Binder Variants Against a DUF222 Domain-Containing Protein

The target is a DUF222 domain-containing protein: MDYAAYDEAEQRLVDAVMAKTIDEGSLWIEFDRLRSLVPMVEPAADRERAERSLASLESALNYKAPPMSDELAAAIRVQSQALLSDAAPAERVELLETAIAEIGRIAGTASGAEASRIRHLSEPLASDLEAIRITSDPNYHGGNPGSAD

The starting minibinder is: SYEIVLETLEKLWFASAIGNRKLIERVLEDYYQESGDLAMKERVKRIYDRLPAPQIYDVIRVMN

Structure prediction before any mutation:
């Protein structure tokens, strides 16, 4: 069979999973049918592509999220609300700064490695803040000394 | 709405975890058509672009 025919069969299962129209038993029956098709894909390069695609699908279907501390969950909520904000640029600056500060406070209530993980959640927010400042202030140069140029 | 955003992020997580770029683009376009909000589409795409798939899943778990 060609890769396009394999891909169409895989896409039908993917669509059913996303639409939540397939129960778990039927899902794994259909997955096993896809697995039986992979050796029939030609040429060998396309068969290898189908193998990688099916492996990725299996990994996603079996994903088990690790336990999440209350501190990490609170910090992720702060991060997510700031990233999803639809406020105007001036208001977004304040929202992002407030969120970064709140993540810092939450990190202060956590231990060592957990605190570091929580602090890293500020990095996407700092990046957004930097992007806004660059586009909104022609005199701004990355918050570094020498931005007076 | 909030529920539509979370459903879209769940689909984006799954599409990203399986490495399906065409599906990612389809999910974003379907969200835009359903919401009618281009600015919201760009913000949801921002989460996808900045966070690895496991962290997108964590956003879904927390925001539910």

All structures and binding effects described here come from computation rather than measurement.

What happens if we change the binder's valine 62 to isoleucine, in helix 4?

Prediction: The variant is far less likely to bind, by the model. Val62 nestles among the target's Met68, Ala73, Ile76 and Arg77. With isoleucine no reliable complex emerges, suggesting little room for an extra carbon. The starting design remains the parent, the best so far, on which the next round builds.

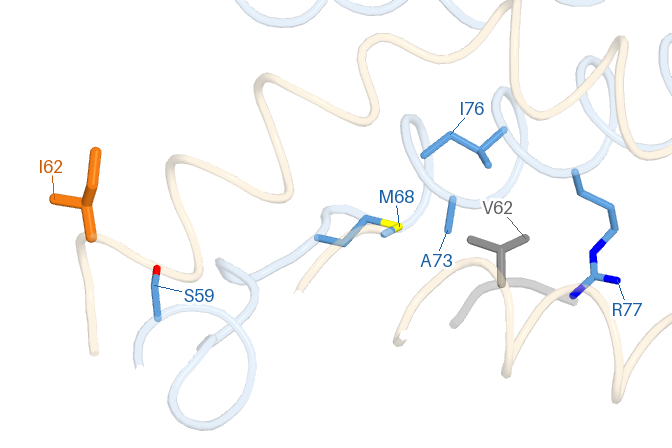
Valine 62 (gray) to isoleucine (orange), overlaid on the parent's pose, with target Met68, Ala73, Ile76 and Arg77 in blue. Dashes in these pictures mark polar contacts in a single prediction; some don't hold up in repeat predictions, and the text doesn't count them.

What about tyrosine 2 to glutamine, in helix 1?

Prediction: The calculation favors this swap, and it enters the parent. Neither residue touches the target steadily, so local contacts do not explain the gain. Elsewhere, binder Arg46 acquires a salt bridge to target Asp128.

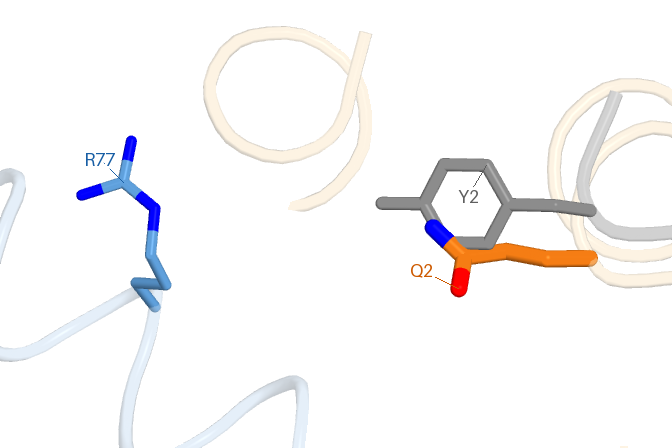
Tyrosine 2 to glutamine, with target Arg77.

How does arginine 43 to glycine fare, in helix 3?

Prediction: It is predicted to diminish binding sharply. Arg43 hydrogen-bonds to the backbone of target Leu84 and pairs with Asp86. Glycine has no side chain for either job, and the binder's placement becomes uncertain. This particular parent appears to depend on those links.

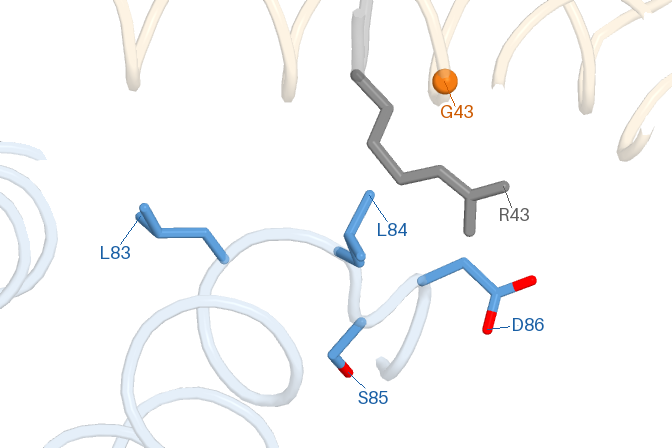
Arginine 43 to glycine, overlaid on the parent's pose beside target Leu84 and Asp86.

Suppose we combine arginine 43 to histidine with glutamine 55 to serine and methionine 63 to threonine, both in helix 4?

Prediction: The calculation strongly disfavors the trio, finding no dependable pose. Histidine, shorter and mostly neutral, is unlikely to keep the salt bridge to target Asp86. Met63 rests on target Leu84, while Gln55 only grazes the surface. No swap can be blamed alone.

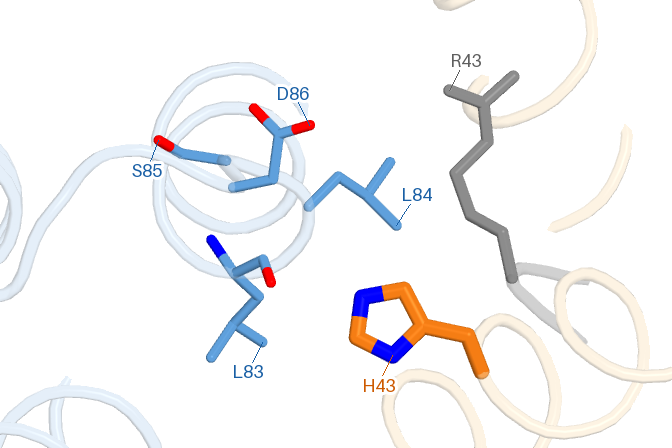
Arginine 43 to histidine, with target Leu84 and Asp86.

What does arginine 61 to tryptophan do in helix 4?

Prediction: Binding becomes much less likely, by the model. Arg61 lies against target Ala65 and Met68 and hydrogen-bonds to the backbone of Pro66. The variant cannot be placed reliably, perhaps because a rigid ring cannot reproduce that flexible, polar reach.

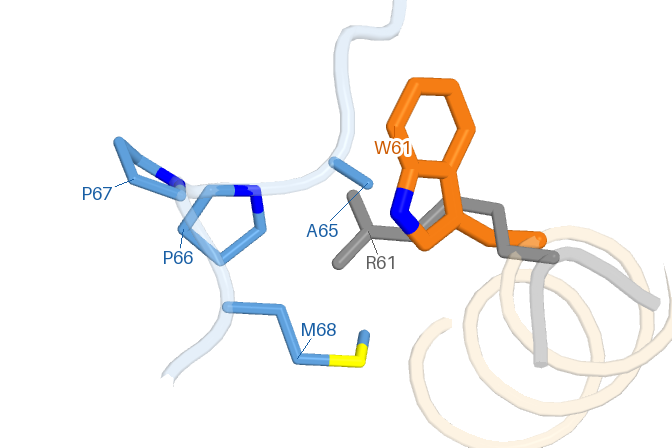
Arginine 61 to tryptophan, with target Ala65, Pro66 and Met68.

And arginine 50 to lysine, in helix 3?

Prediction: This swap is predicted to diminish binding. Arg50 leans on target Ser127 and forms a salt bridge with Asp128, whereas lysine only hydrogen-bonds to Ser127. The charge is unchanged, so arginine's length and broad tip probably matter.

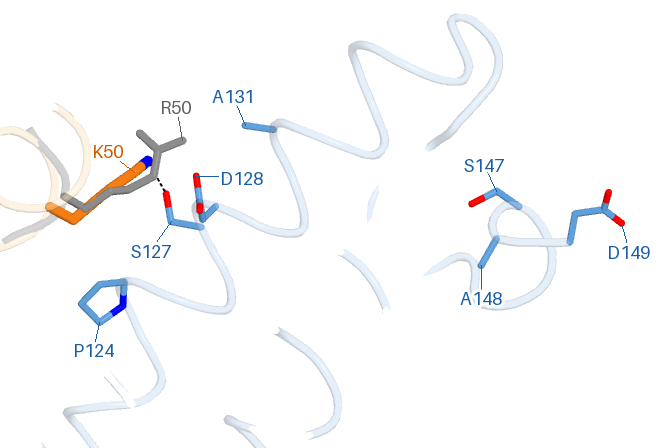
Arginine 50 to lysine, with target Ser127 and Asp128.

What follows from isoleucine 24 to glycine and serine 35 to threonine, in helix 2, together with arginine 43 to glycine?

Prediction: The combination is predicted to boost binding, and all three swaps join the parent. Positions 24 and 35 make no steady target contact before or after. Gly43 gives up arginine's links and merely brushes target Leu83 and Leu84, but binder Ala39, Ile47 and Leu51 gain packing on target Asp86, Ser80 and Gln79, respectively. Since Gly43 alone fares badly, its companions may let helix 3 settle differently.

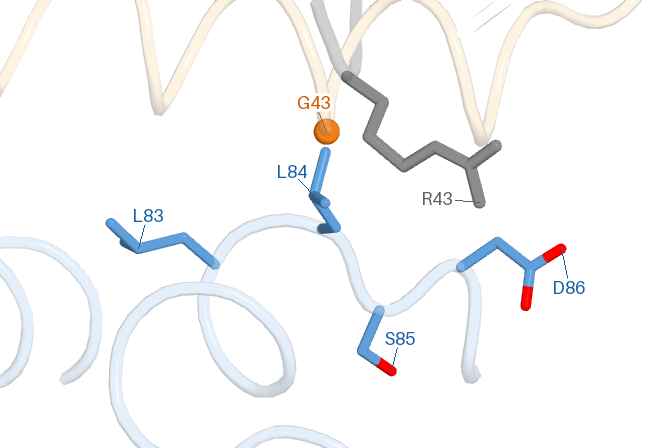
Arginine 43 to glycine, with target Leu83, Leu84 and Asp86.

Across helices 2, 3 and 4, what of arginine 26 to tyrosine, arginine 46 to methionine and aspartate 58 to leucine?

Prediction: This round is heavily disfavored by the calculation. Tyr26 loses a salt bridge to target Asp15. Met46 still touches target Leu83 but forfeits the Asp128 salt bridge and hydrogen bonds to the Leu83 and Ser85 backbone. Leu58 keeps aspartate's packing on target Met68 and Ile76, so the lost polar links are plausible causes.

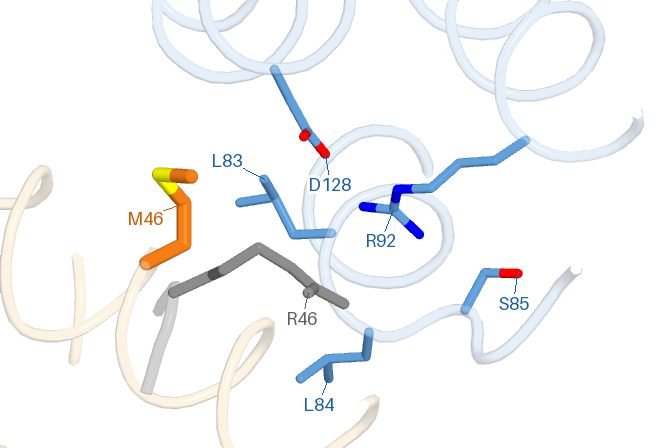
Arginine 46 to methionine, with target Leu83, Ser85 and Asp128.

How about phenylalanine 14 to valine in helix 1, valine 44 to phenylalanine in helix 3, and arginine 61 to isoleucine?

Prediction: By the model, this design is far less likely to bind, and it has no settled pose. Binder Phe14 fills a hydrophobic patch of target Val14, Val17, Met18, Leu57, Ala60 and Leu61, which valine probably cannot span. Isoleucine cannot supply Arg61's side-chain hydrogen bond, and position 44 adds bulk near target Leu84. Their effects cannot be separated.

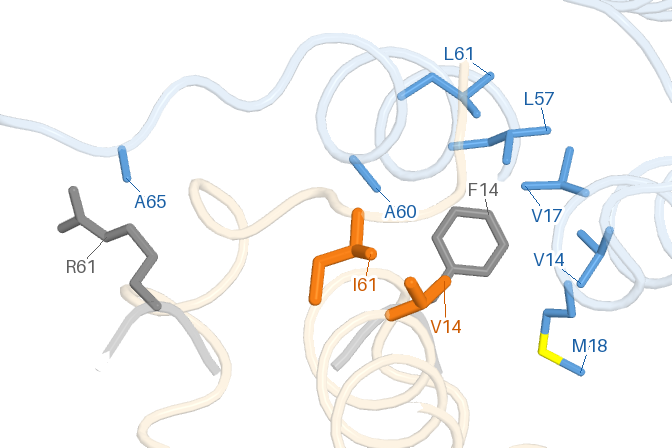
Phenylalanine 14 to valine and arginine 61 to isoleucine, overlaid on the parent's pose with target Met18, Leu57 and Ala65.

What if phenylalanine 14 to leucine accompanies glutamine 55 to threonine and tyrosine 57 to glutamate?

Prediction: Together they are predicted to diminish binding greatly, leaving no trustworthy complex. Gln55 scarcely reaches the target, but binder Tyr57, in helix 4, rests against target Tyr63 and Ala65. Removing both its ring and Phe14's likely costs too much packing.

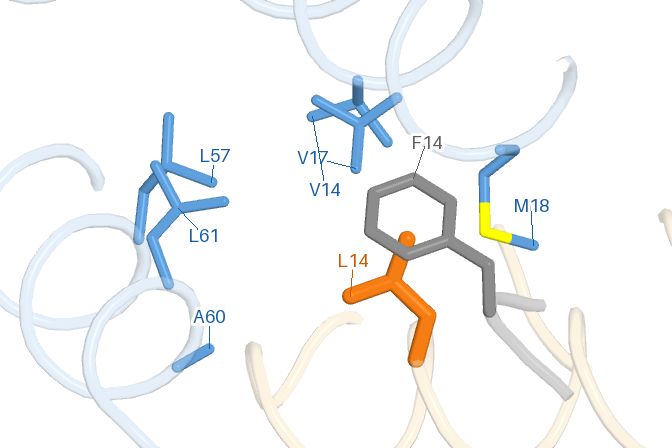
Phenylalanine 14 to leucine, with target Val14, Met18 and Leu57.

Where do glutamate 10 to phenylalanine, leucine 23 to isoleucine and arginine 26 to valine, in the first two helices, leave us?

Prediction: The variant is about as likely to bind, by the model, and the parent stays. Ile23 preserves leucine's contact with target Met18. A faint touch on target Lys20 and the Asp15 salt bridge disappear, suggesting neither is essential.

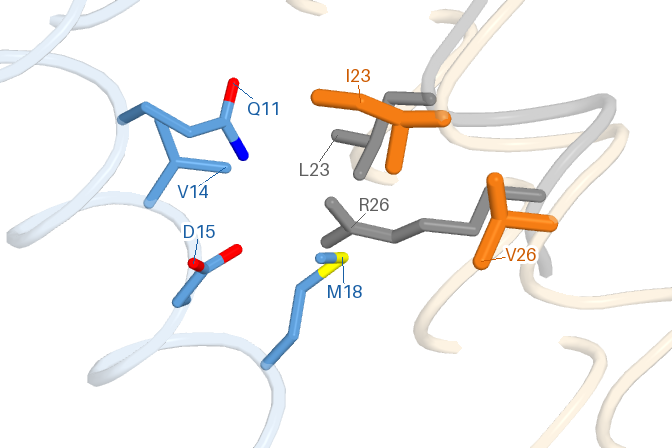
Leucine 23 to isoleucine and arginine 26 to valine, with target Asp15 and Met18.

What comes of tryptophan 13 to leucine in helix 1, with methionine 40 to histidine and arginine 50 to leucine in helix 3?

Prediction: The calculation disfavors them by a wide margin. Leu13 loses tryptophan's hold on target Ala60 and Tyr63, and His40 only skims target Asp86, where methionine packs. Leu50 touches target Asp128 but cannot pair with its charge. These losses may add up.

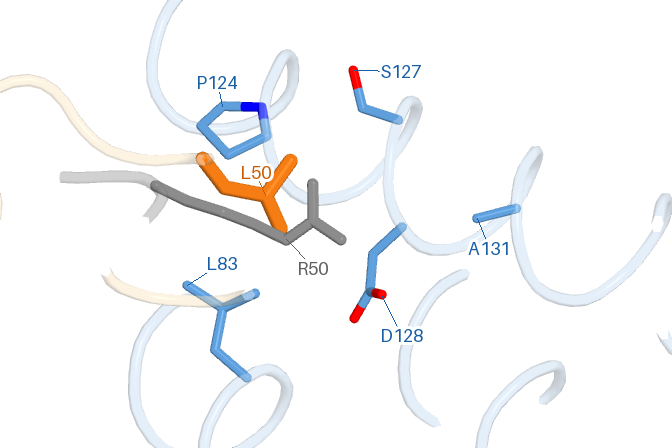
Arginine 50 to leucine, with target Pro124, Ser127 and Asp128.

In helices 1, 3 and 4, how do isoleucine 18 to tryptophan, alanine 39 to arginine and aspartate 58 to valine perform?

Prediction: Binding is less likely, by the model. Trp18 keeps isoleucine's contacts with target Val14 and Leu57, adds Glu10, Gln11 and Ser56, and hydrogen-bonds to Ser53. Arg39 adds target Ala88, and Val58 retains aspartate's neighbors. However, binder Trp13, Phe14 and Arg50 lose target Ala60, Met18 and Pro124, respectively. New bulk may be displacing more useful packing.

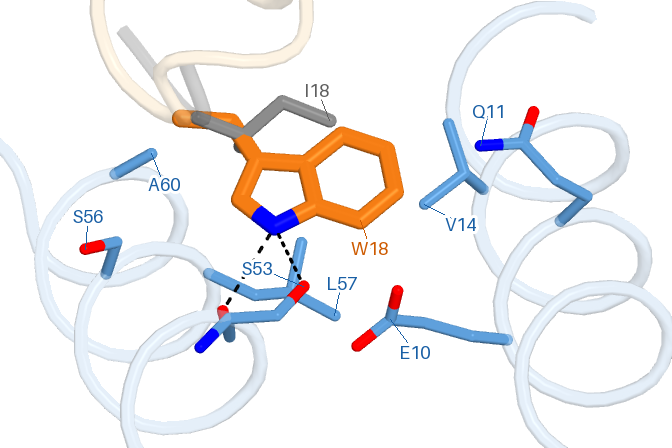
Isoleucine 18 to tryptophan, with target Val14, Ser53 and Leu57.

What would you expect from tryptophan 13 to phenylalanine?

Prediction: The calculation has no clear preference, so the parent keeps Trp13. Phenylalanine lets go of target Ala60 but still meets Tyr63, so a smaller aromatic ring seems sufficient.

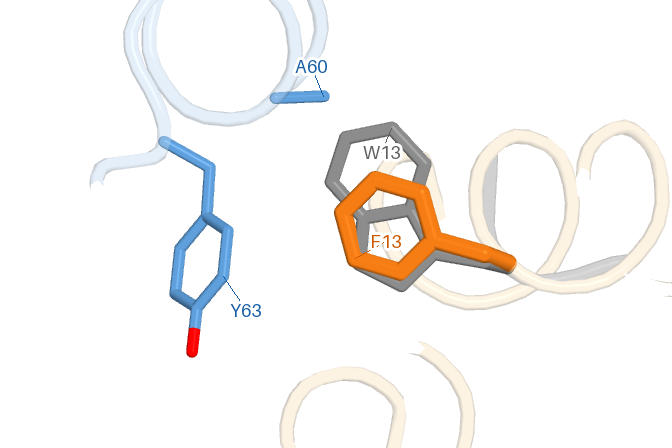
Tryptophan 13 to phenylalanine, with target Ala60 and Tyr63.

And from phenylalanine 14 to aspartate, with arginine 46 to alanine and isoleucine 47 to methionine in helix 3?

Prediction: These swaps are predicted to diminish binding severely, and no convincing pose remains. Aspartate would bring charge into the hydrophobic patch, alanine lacks Arg46's polar tip, and methionine may alter Ile47's fit against target Ser80, Leu83 and Leu84. Any could contribute.

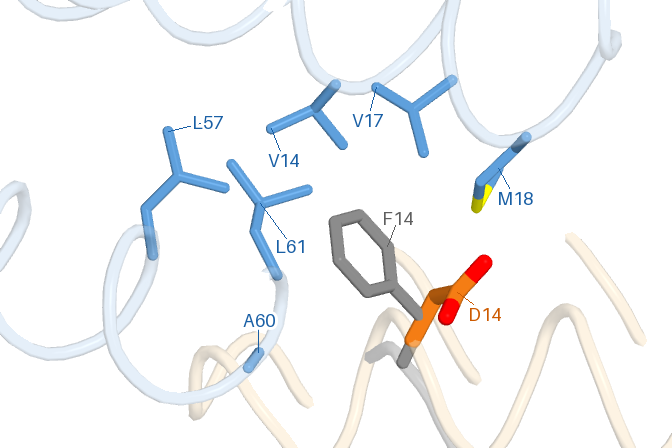
Phenylalanine 14 to aspartate, overlaid on the parent's pose among target Val14, Met18 and Leu57.

What does a charge reversal in helix 2, arginine 26 to glutamate, do?

Prediction: Modelled binding is essentially unchanged, and the parent stands. The salt bridge to target Asp15 vanishes with no replacement, so it appears dispensable. The large drop in the Tyr26 round thus more likely reflects its companion swaps.

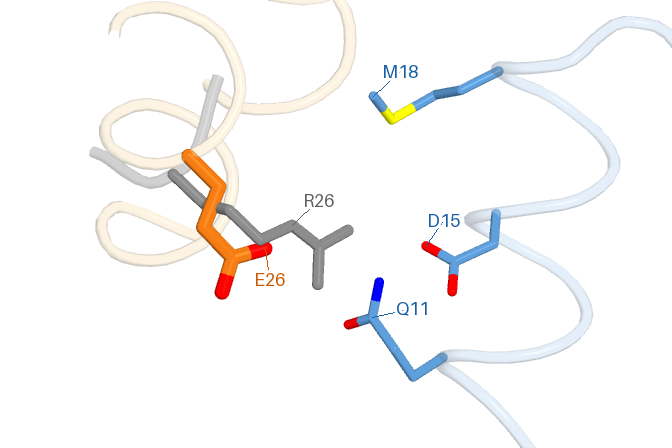
Arginine 26 to glutamate, with target Gln11, Asp15 and Met18.

The best design of the series, far more likely to bind than the start by the model, carries Gln2, Gly24, Thr35 and Gly43: SQEIVLETLEKLWFASAIGNRKLGERVLEDYYQETGDLAMKEGVKRIYDRLPAPQIYDVIRVMN

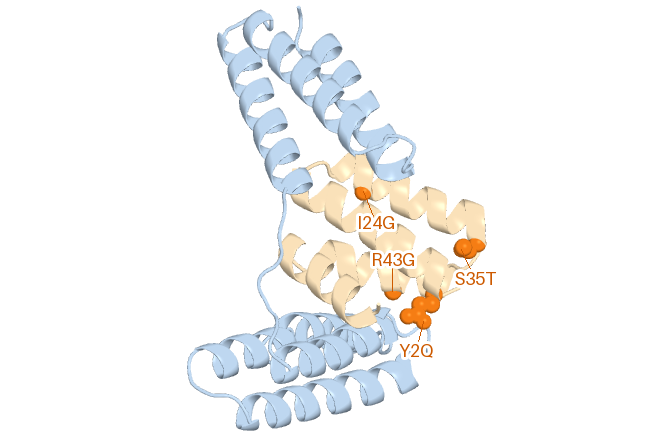
The final complex, with the target pale blue, the binder pale orange and side chains differing from the start as orange spheres.

So what does this target want? The predictions favor aromatic rings on binder helix 1: Phe14 in the hydrophobic patch, though it is never swapped alone, and tryptophan or phenylalanine at 13 against target Tyr63. In helix 3, they favor arginine at 50, and probably 46, facing target Asp128. In helix 4, they favor compact Val62 and long, polar Arg61 around target Met68. Binder position 26 is permissive, while glycine at 43 is favored only alongside the helix 2 swaps.

The calculations argue against enlarging Val62, putting tryptophan at 61, shrinking or charging Phe14, and giving up the Asp128 salt bridges. They also suggest caution with bulky additions that gain contacts while loosening existing ones.